# Side-chain swaps in a minibinder against a DUF3783 protein

The target is a DUF3783 domain-containing protein from Clostridiaceae: MNNNKVMLIYGFHIGEIAKLDKLIEAKEIPGYKKISSEMSKMKISSILEGYKFEIYNGNLPKEKLVVFNNFNDVEINVAIKCLKEISKGIIMAVVTPTSIDWTFEYLLEHLIEERQWYKDNNPTK

The starting design is an 89-residue minibinder: MKTAGELVAEAFSLLNQLKDLWKENDGYISTESKEKFEQLKRVLAKTERELGKDNPVTREIRERYDAWKAYFDRAAKGPMVAIGDNEDD

Predicted complex (target, then binder):
Amino acid sequence: MNNNKVMLIYGFHIGEIAKLDKLIEAKEIPGYKKISSEMSKMKISSILEGYKFEIYNGNLPKEKLVVFNNFNDVEINVAIKCLKEISKGIIMAVVTPTSIDWTFEYLLEHLIEERQWYKDNNPTK
Amino acid sequence: MKTAGELVAEAFSLLNQLKDLWKENDGYISTESKEKFEQLKRVLAKTERELGKDNPVTREIRERYDAWKAYFDRAAKGPMVAIGDNEDD
């Protein structure tokens, strides 16, 4: 079981990562691990275990994604605010008992669909 | 023992708190939000008993509660915690 505090990040440019590094240090946010389209067929569990597999594959959607593993509510709230300072349009998710067994590509595609549902079903209206 | 007026005030206060938490957290459903939702559920049940389900105020609270329930039920099933394109799109 992978219980370390880490966020998986995808789709960020080098300048954005530099800003994230500064914010992590200043706000004491748990660190990150970069993931890329070469990992698209890897299960989230395998990525979190830290073994470095690169699996050549096709293209993934060009989205910005952050997946929080083992963050508590405070850590998530701080991280969300920091990430919003870096870029807009970031899809943010947590690892769940269900999603930990999904491949990265399946998770990303699922989240794109979920984003549309949340836009259409805003509870404050 | 709360009056009907106190129950109604409490229900709208909880609805406002849920809205504020949702905005502050960019859609993330925190433990605090879940607790407020459960409180709202209980207060709505009491309001329905005191004022009746057909009372216009009770129906207003029920409608807003149902929107939050749909949101919480969906979010409990999936991994998404924040809406990346909120409010600016």

At the site, a short binder strand pairs with the target strand around M92. Binder Y28 and T31 meet target D73, binder R74 forms a salt bridge with target E114, and binder W22 and W68 rest against the target's tail at P123 and T124. Below, residues belong to the binder unless marked as the target's.

Every binding outcome, like every structure, is computed rather than measured.

## 1. W22D+W68M+D88W

The W22D+W68M+D88W candidate is predicted to bind more loosely than the starting design, which remains the current lead. The swaps remove the helical tryptophans that cover target P123 and T124, along with a loop salt bridge to target K88. Lost aromatic packing is a plausible cause, but the candidate cannot be placed reliably, so its contacts are unknown.

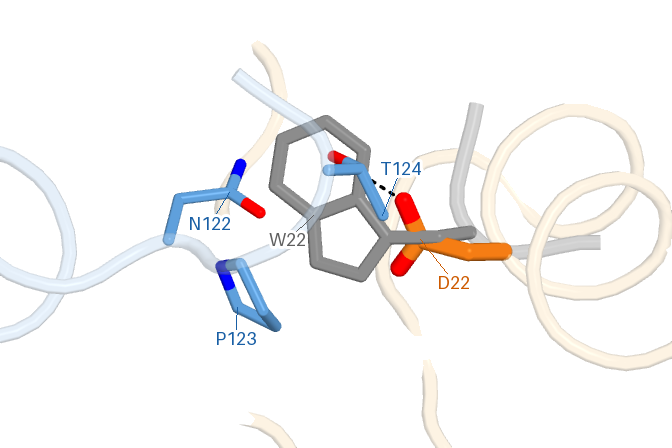
W22D beside target N122, P123 and T124, with the old side chain gray, the new one orange and target residues blue. In every panel, a dashed line is a polar contact in that particular model; the text goes by what most predictions agree on, which may be fewer bonds.

## 2. A67K+A82F

Introducing A67K+A82F is expected to raise binding, and this candidate becomes the current lead. On the strand, F82 keeps its backbone hydrogen bond to target M92 and extends its packing to target F68, I80 and A93, a hydrophobic patch suited to a ring. In helix 3, K67 reaches the backbone of target K125. The backbone partner of target V94 also moves from P79 to M80. Either swap could supply the gain.

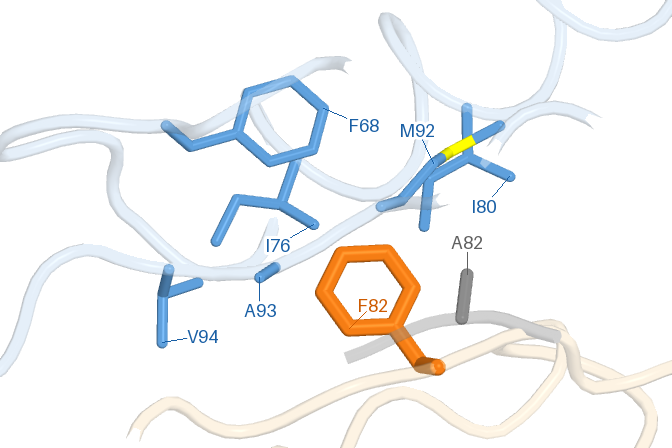
A82F among target F68, I76, I80, M92, A93 and V94.

## 3. E24S+D89Y

The computed verdict on E24S+D89Y is that it matters little, and the current lead stays. Position 24, in helix 1, bonds through its backbone, which may explain the tolerance: serine keeps the bond to target K81, though not to target N77. Terminal Y89 only grazes the target's tail.

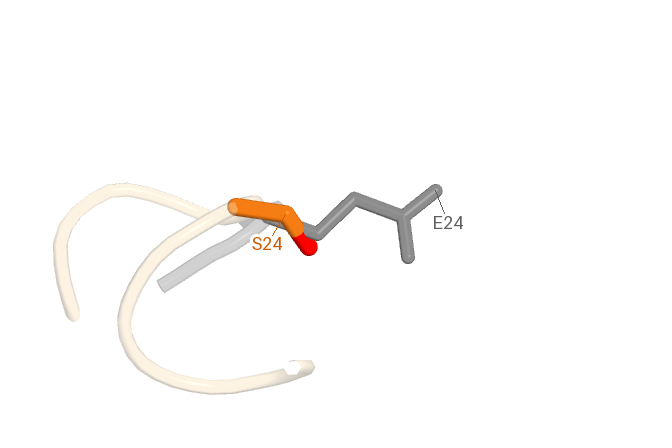
E24S, with no target residue close enough to be drawn.

## 4. E24A+N25R

With E24A+N25R installed, the binder is predicted to equal the current lead, and neither swap is kept. Hydrogen bonds from helix 1 to target N77 and K81 give way to glancing contacts, suggesting that these bonds contribute little.

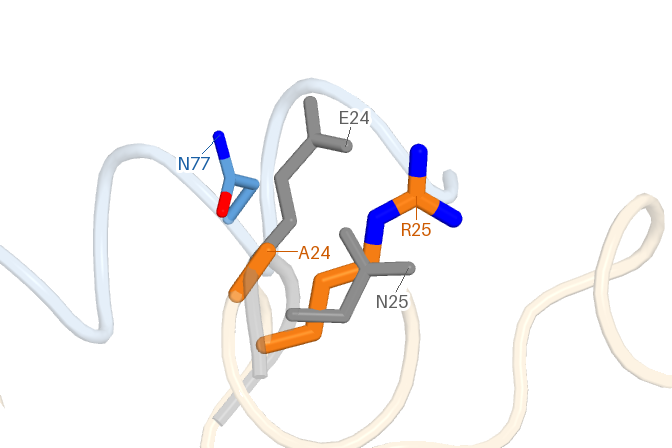
E24A+N25R beside target N77.

## 5. K67N+M80K

The predicted outcome for K67N+M80K is a loss against the current lead, which stands. N67 still bonds to target K125, and K80, in the loop before the strand, still pairs with target V94. E24 loses its bond to target K81. The contacts do not clearly explain the loss, though a charge beside hydrophobic target V94 may be costly.

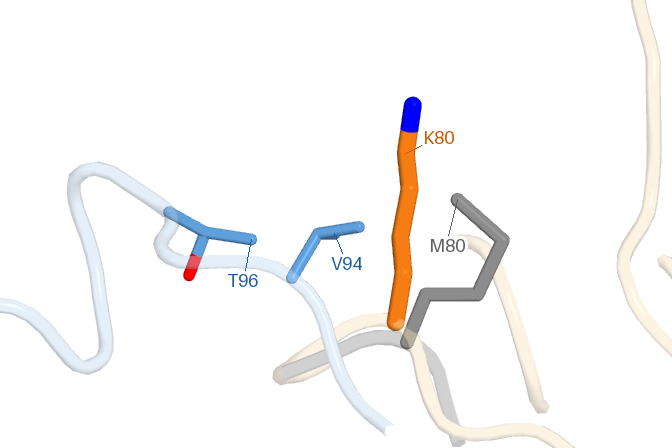
M80K beside target V94 and T96.

## 6. E24K+R74I

In models of the complex, E24K+R74I binds less favorably than the current lead and is set aside. In helix 3, I74 still lies against target W117 and Y118 but cannot form arginine's salt bridge to target E114. Target V94 also returns to pairing with P79. Since other swaps at position 24 are tolerated, the missing bridge is the likelier cause.

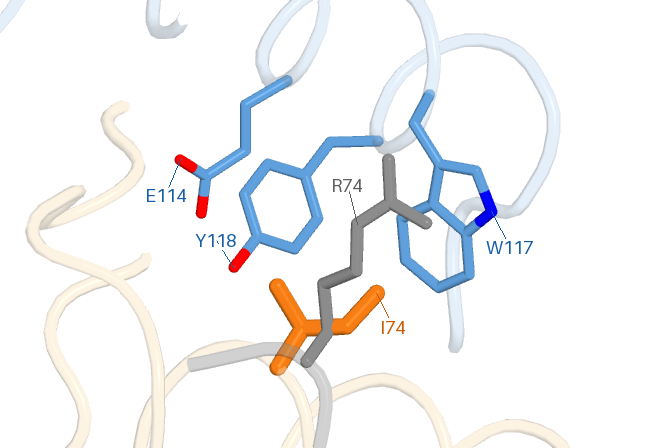
R74I beside target E114, W117 and Y118.

## 7. K67R+W68F

The K67R+W68F candidate is predicted to be on par with the current lead and is not adopted. R67 preserves the hydrogen bond to the backbone of target K125, while F68 retains target P123 and gives up target T124. A smaller ring appears adequate against the proline, at least alongside R67.

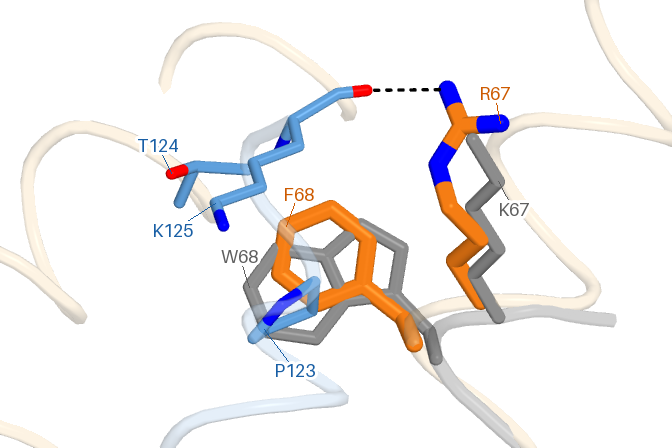
K67R+W68F beside target P123, T124 and K125.

## 8. Y28I+E87Q

Introducing Y28I+E87Q is expected to lower binding, so the current lead stays. Loop residue Y28 hydrogen-bonds to target D73 and leans on target I76, whereas isoleucine, with no hydroxyl, touches target I80 instead. M80 also loses its pairing with target V94, and F82 its contact with target F68. E87 has only a marginal contact to lose, so the tyrosine probably matters more.

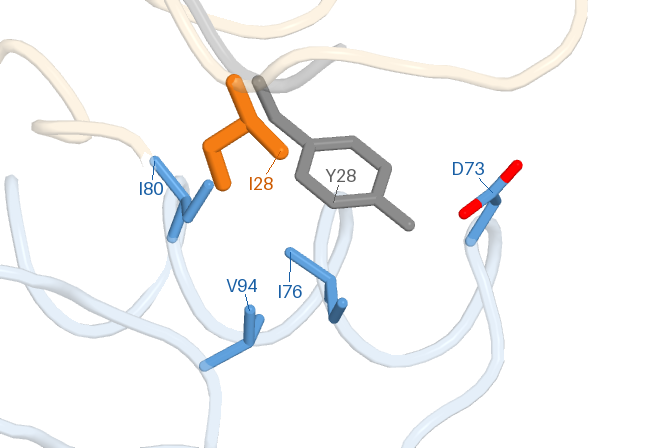
Y28I with target D73, I76, I80 and V94.

## 9. W22I

W22I is computed to be inconsequential and is not carried forward. The smaller side chain retains target T124 but leaves target N122 and P123, and K67 lets go of target K125. New packing between K23 and target T124 may compensate.

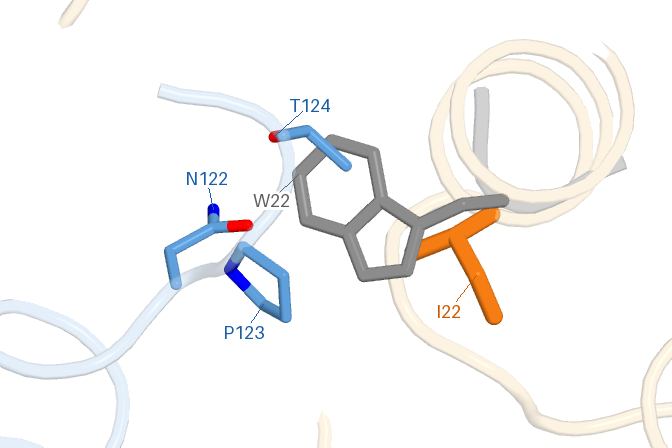
W22I beside target N122, P123 and T124.

## 10. E24A+D26N

With E24A+D26N installed, predicted binding is equivalent, and the current lead is unchanged. Neutral N26 keeps the loop against target I80 but forfeits aspartate's salt bridges to target K81 and K84. Position 24 also loses its backbone bonds. These polar contacts seem to offer little net benefit, perhaps because water competes for them.

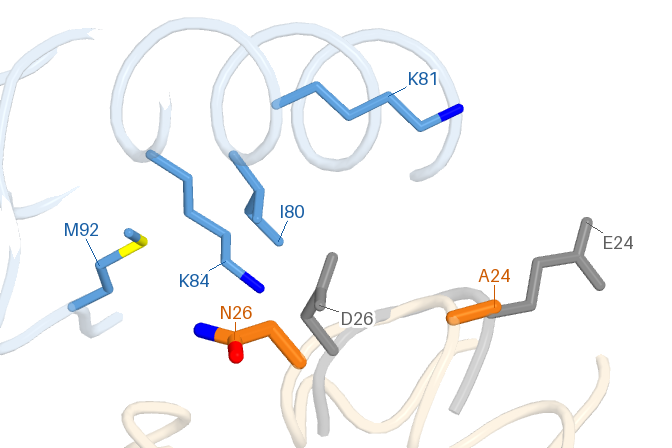
E24A+D26N with target I80, K81, K84 and M92.

## 11. G78Y+P79W

Against the current lead, the modelled outcome for G78Y+P79W is a wash, and both swaps are dropped. Proline's packing against target S99, W102 and H110 disappears, and the new loop aromatics merely brush target T96 and T98. The contacts do not explain why this costs so little.

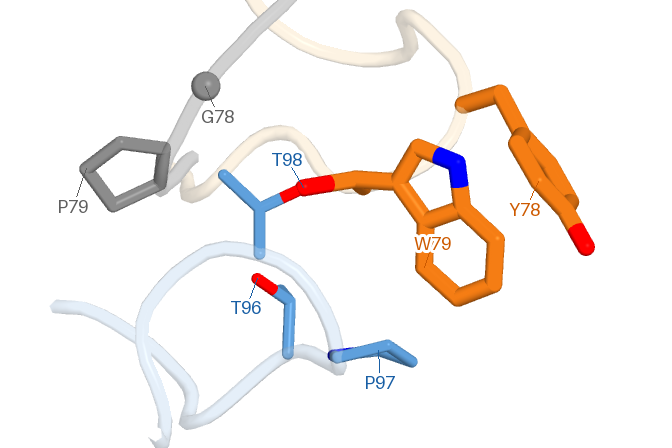
G78Y+P79W near target T96, P97 and T98, with the old binder laid onto the new pose.

## 12. V81R+D85N

In models of the complex, V81R+D85N binds more favorably and becomes the current lead. The pose shifts: V81 sits against target L111, E114 and Y118, whereas R81 takes over the backbone pairing with target V94 and touches target T96. P79 gains backbone bonds to target T96 and S99, and M80 now nestles among target A93, V95, L107 and L111.

Position 85 only skims target K84 before and after. The gain may therefore reflect the new strand alignment, as R81 forms no salt bridge, but neither swap is tested alone.

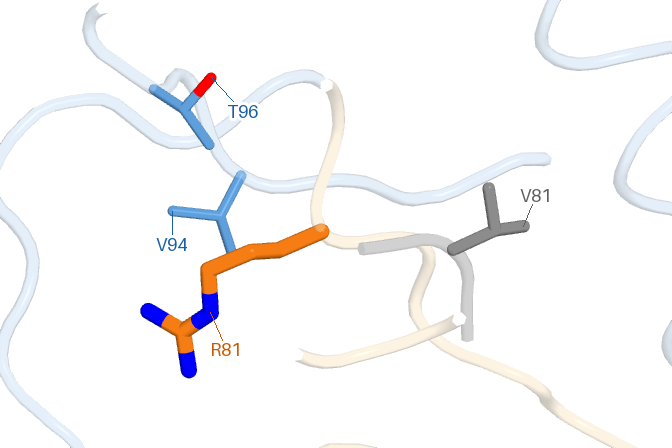
V81R beside target V94 and T96, with the old binder laid onto the new pose.

## 13. P79E+M80A

The P79E+M80A candidate is predicted to bind more loosely than the current lead and is discarded. E79 keeps the backbone bond to target T96 but loses that to target S99. A80 touches only target W102, giving up methionine's reach to target A93, V95, L107 and L111. Emptying this hydrophobic pocket is a plausible cause.

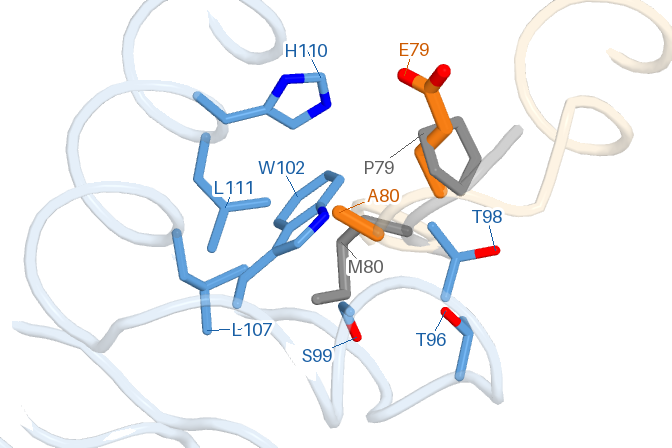
P79E+M80A with target T96, S99, W102, L107 and L111.

## 14. Y71V+P79E+N86D

Introducing Y71V+P79E+N86D is expected to raise binding, and all three swaps enter the current lead. In helix 3, the smaller V71 keeps target P123 and trades target Y118 for target W117, while W22 picks up target Y118. E79 behaves as in the previous candidate, and D86 makes no lasting contact.

Repacking near the target's tail may help, although no swap is isolated. The presence of P79E here also points toward M80A as the source of the previous loss.

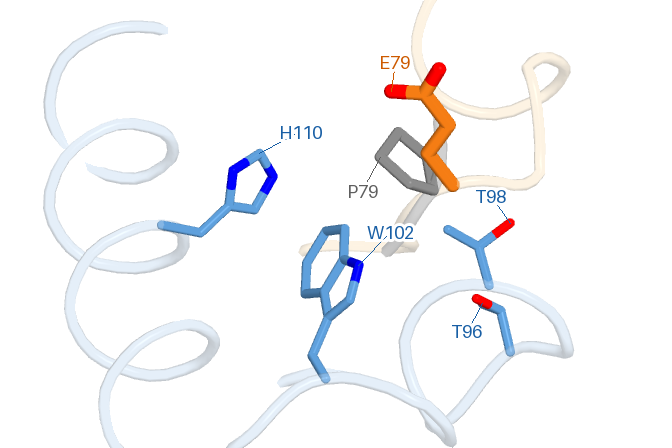
P79E with target T96, T98, W102 and H110.

## 15. T31H+V71W+M80Y

The computed verdict on T31H+V71W+M80Y is strongly detrimental, and the current lead stays. In helix 2, H31 keeps the backbone bond to target D73 but loses threonine's side-chain bond. Y80 leaves target A93 and L107, bonds to target E114 and pairs with target V94, suggesting a disturbed strand alignment. W71 adds contacts with target Y118, N121 and N122, so a broader footprint evidently guarantees nothing. The loss cannot be assigned to one swap.

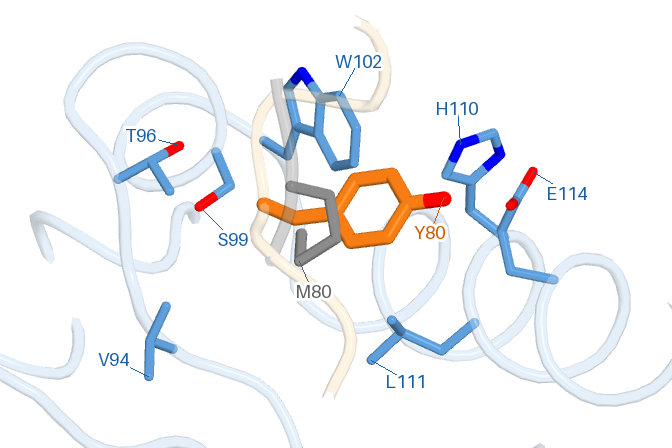
M80Y with target V94, W102, H110, L111 and E114.

## 16. D26N

With D26N installed, the binder is predicted to be superior and becomes the current lead. N26 stays against target I80 but loses the packing and salt bridge with target K84, and I83 loses contact with target I80. These losses do not explain the gain. The same swap makes no clear difference in candidate 10, alongside E24A on an earlier lead, so its benefit may depend on context.

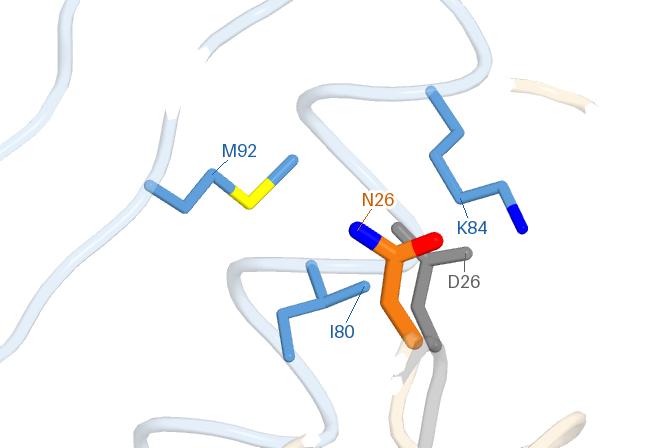
D26N with target I80, K84 and M92.

## The resulting design and what the target favors

The best design carries D26N+A67K+Y71V+P79E+V81R+A82F+D85N+N86D. Its interface is modelled with confidence, and it is predicted to bind far better than the start: MKTAGELVAEAFSLLNQLKDLWKENNGYISTESKEKFEQLKRVLAKTERELGKDNPVTREIRERYDKWKAVFDRAAKGEMRFIGNDEDD

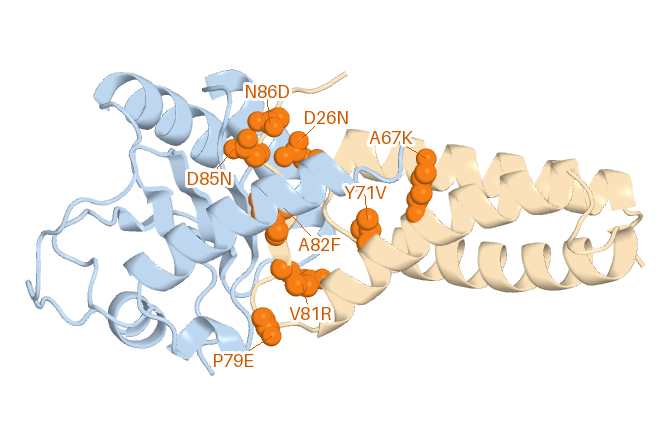
The whole final complex, with the target pale blue, the binder pale orange and side chains that differ from the start as orange spheres.

The predictions favor a binder strand whose backbone pairs with target V94 and M92, flanked by hydrophobic side chains. R81, I83 and G84 provide the pairing. Flexible M80 fills the pocket by target W102, L107 and L111, aromatic F82 now lies against target I91, L111 and Y118, and I83 covers target F68.

Around this core, they favor hydroxyl-bearing Y28 and T31 at target D73, positively charged R74 at target E114 and, in the final setting, neutral N26 at target I80. Near the target's tail, the favored arrangement combines compact V71, hydrophobic residues at 22 and 68, and a hydrogen-bond donor at 67. Positions 24, 25, 78, 79 and 89 appear permissive where tested.

The predictions argue against lysine, alanine or tyrosine at 80, isoleucine at 28 or 74, and removing the rings at 22 and 68 together, although each of these cautions comes from a candidate with several swaps.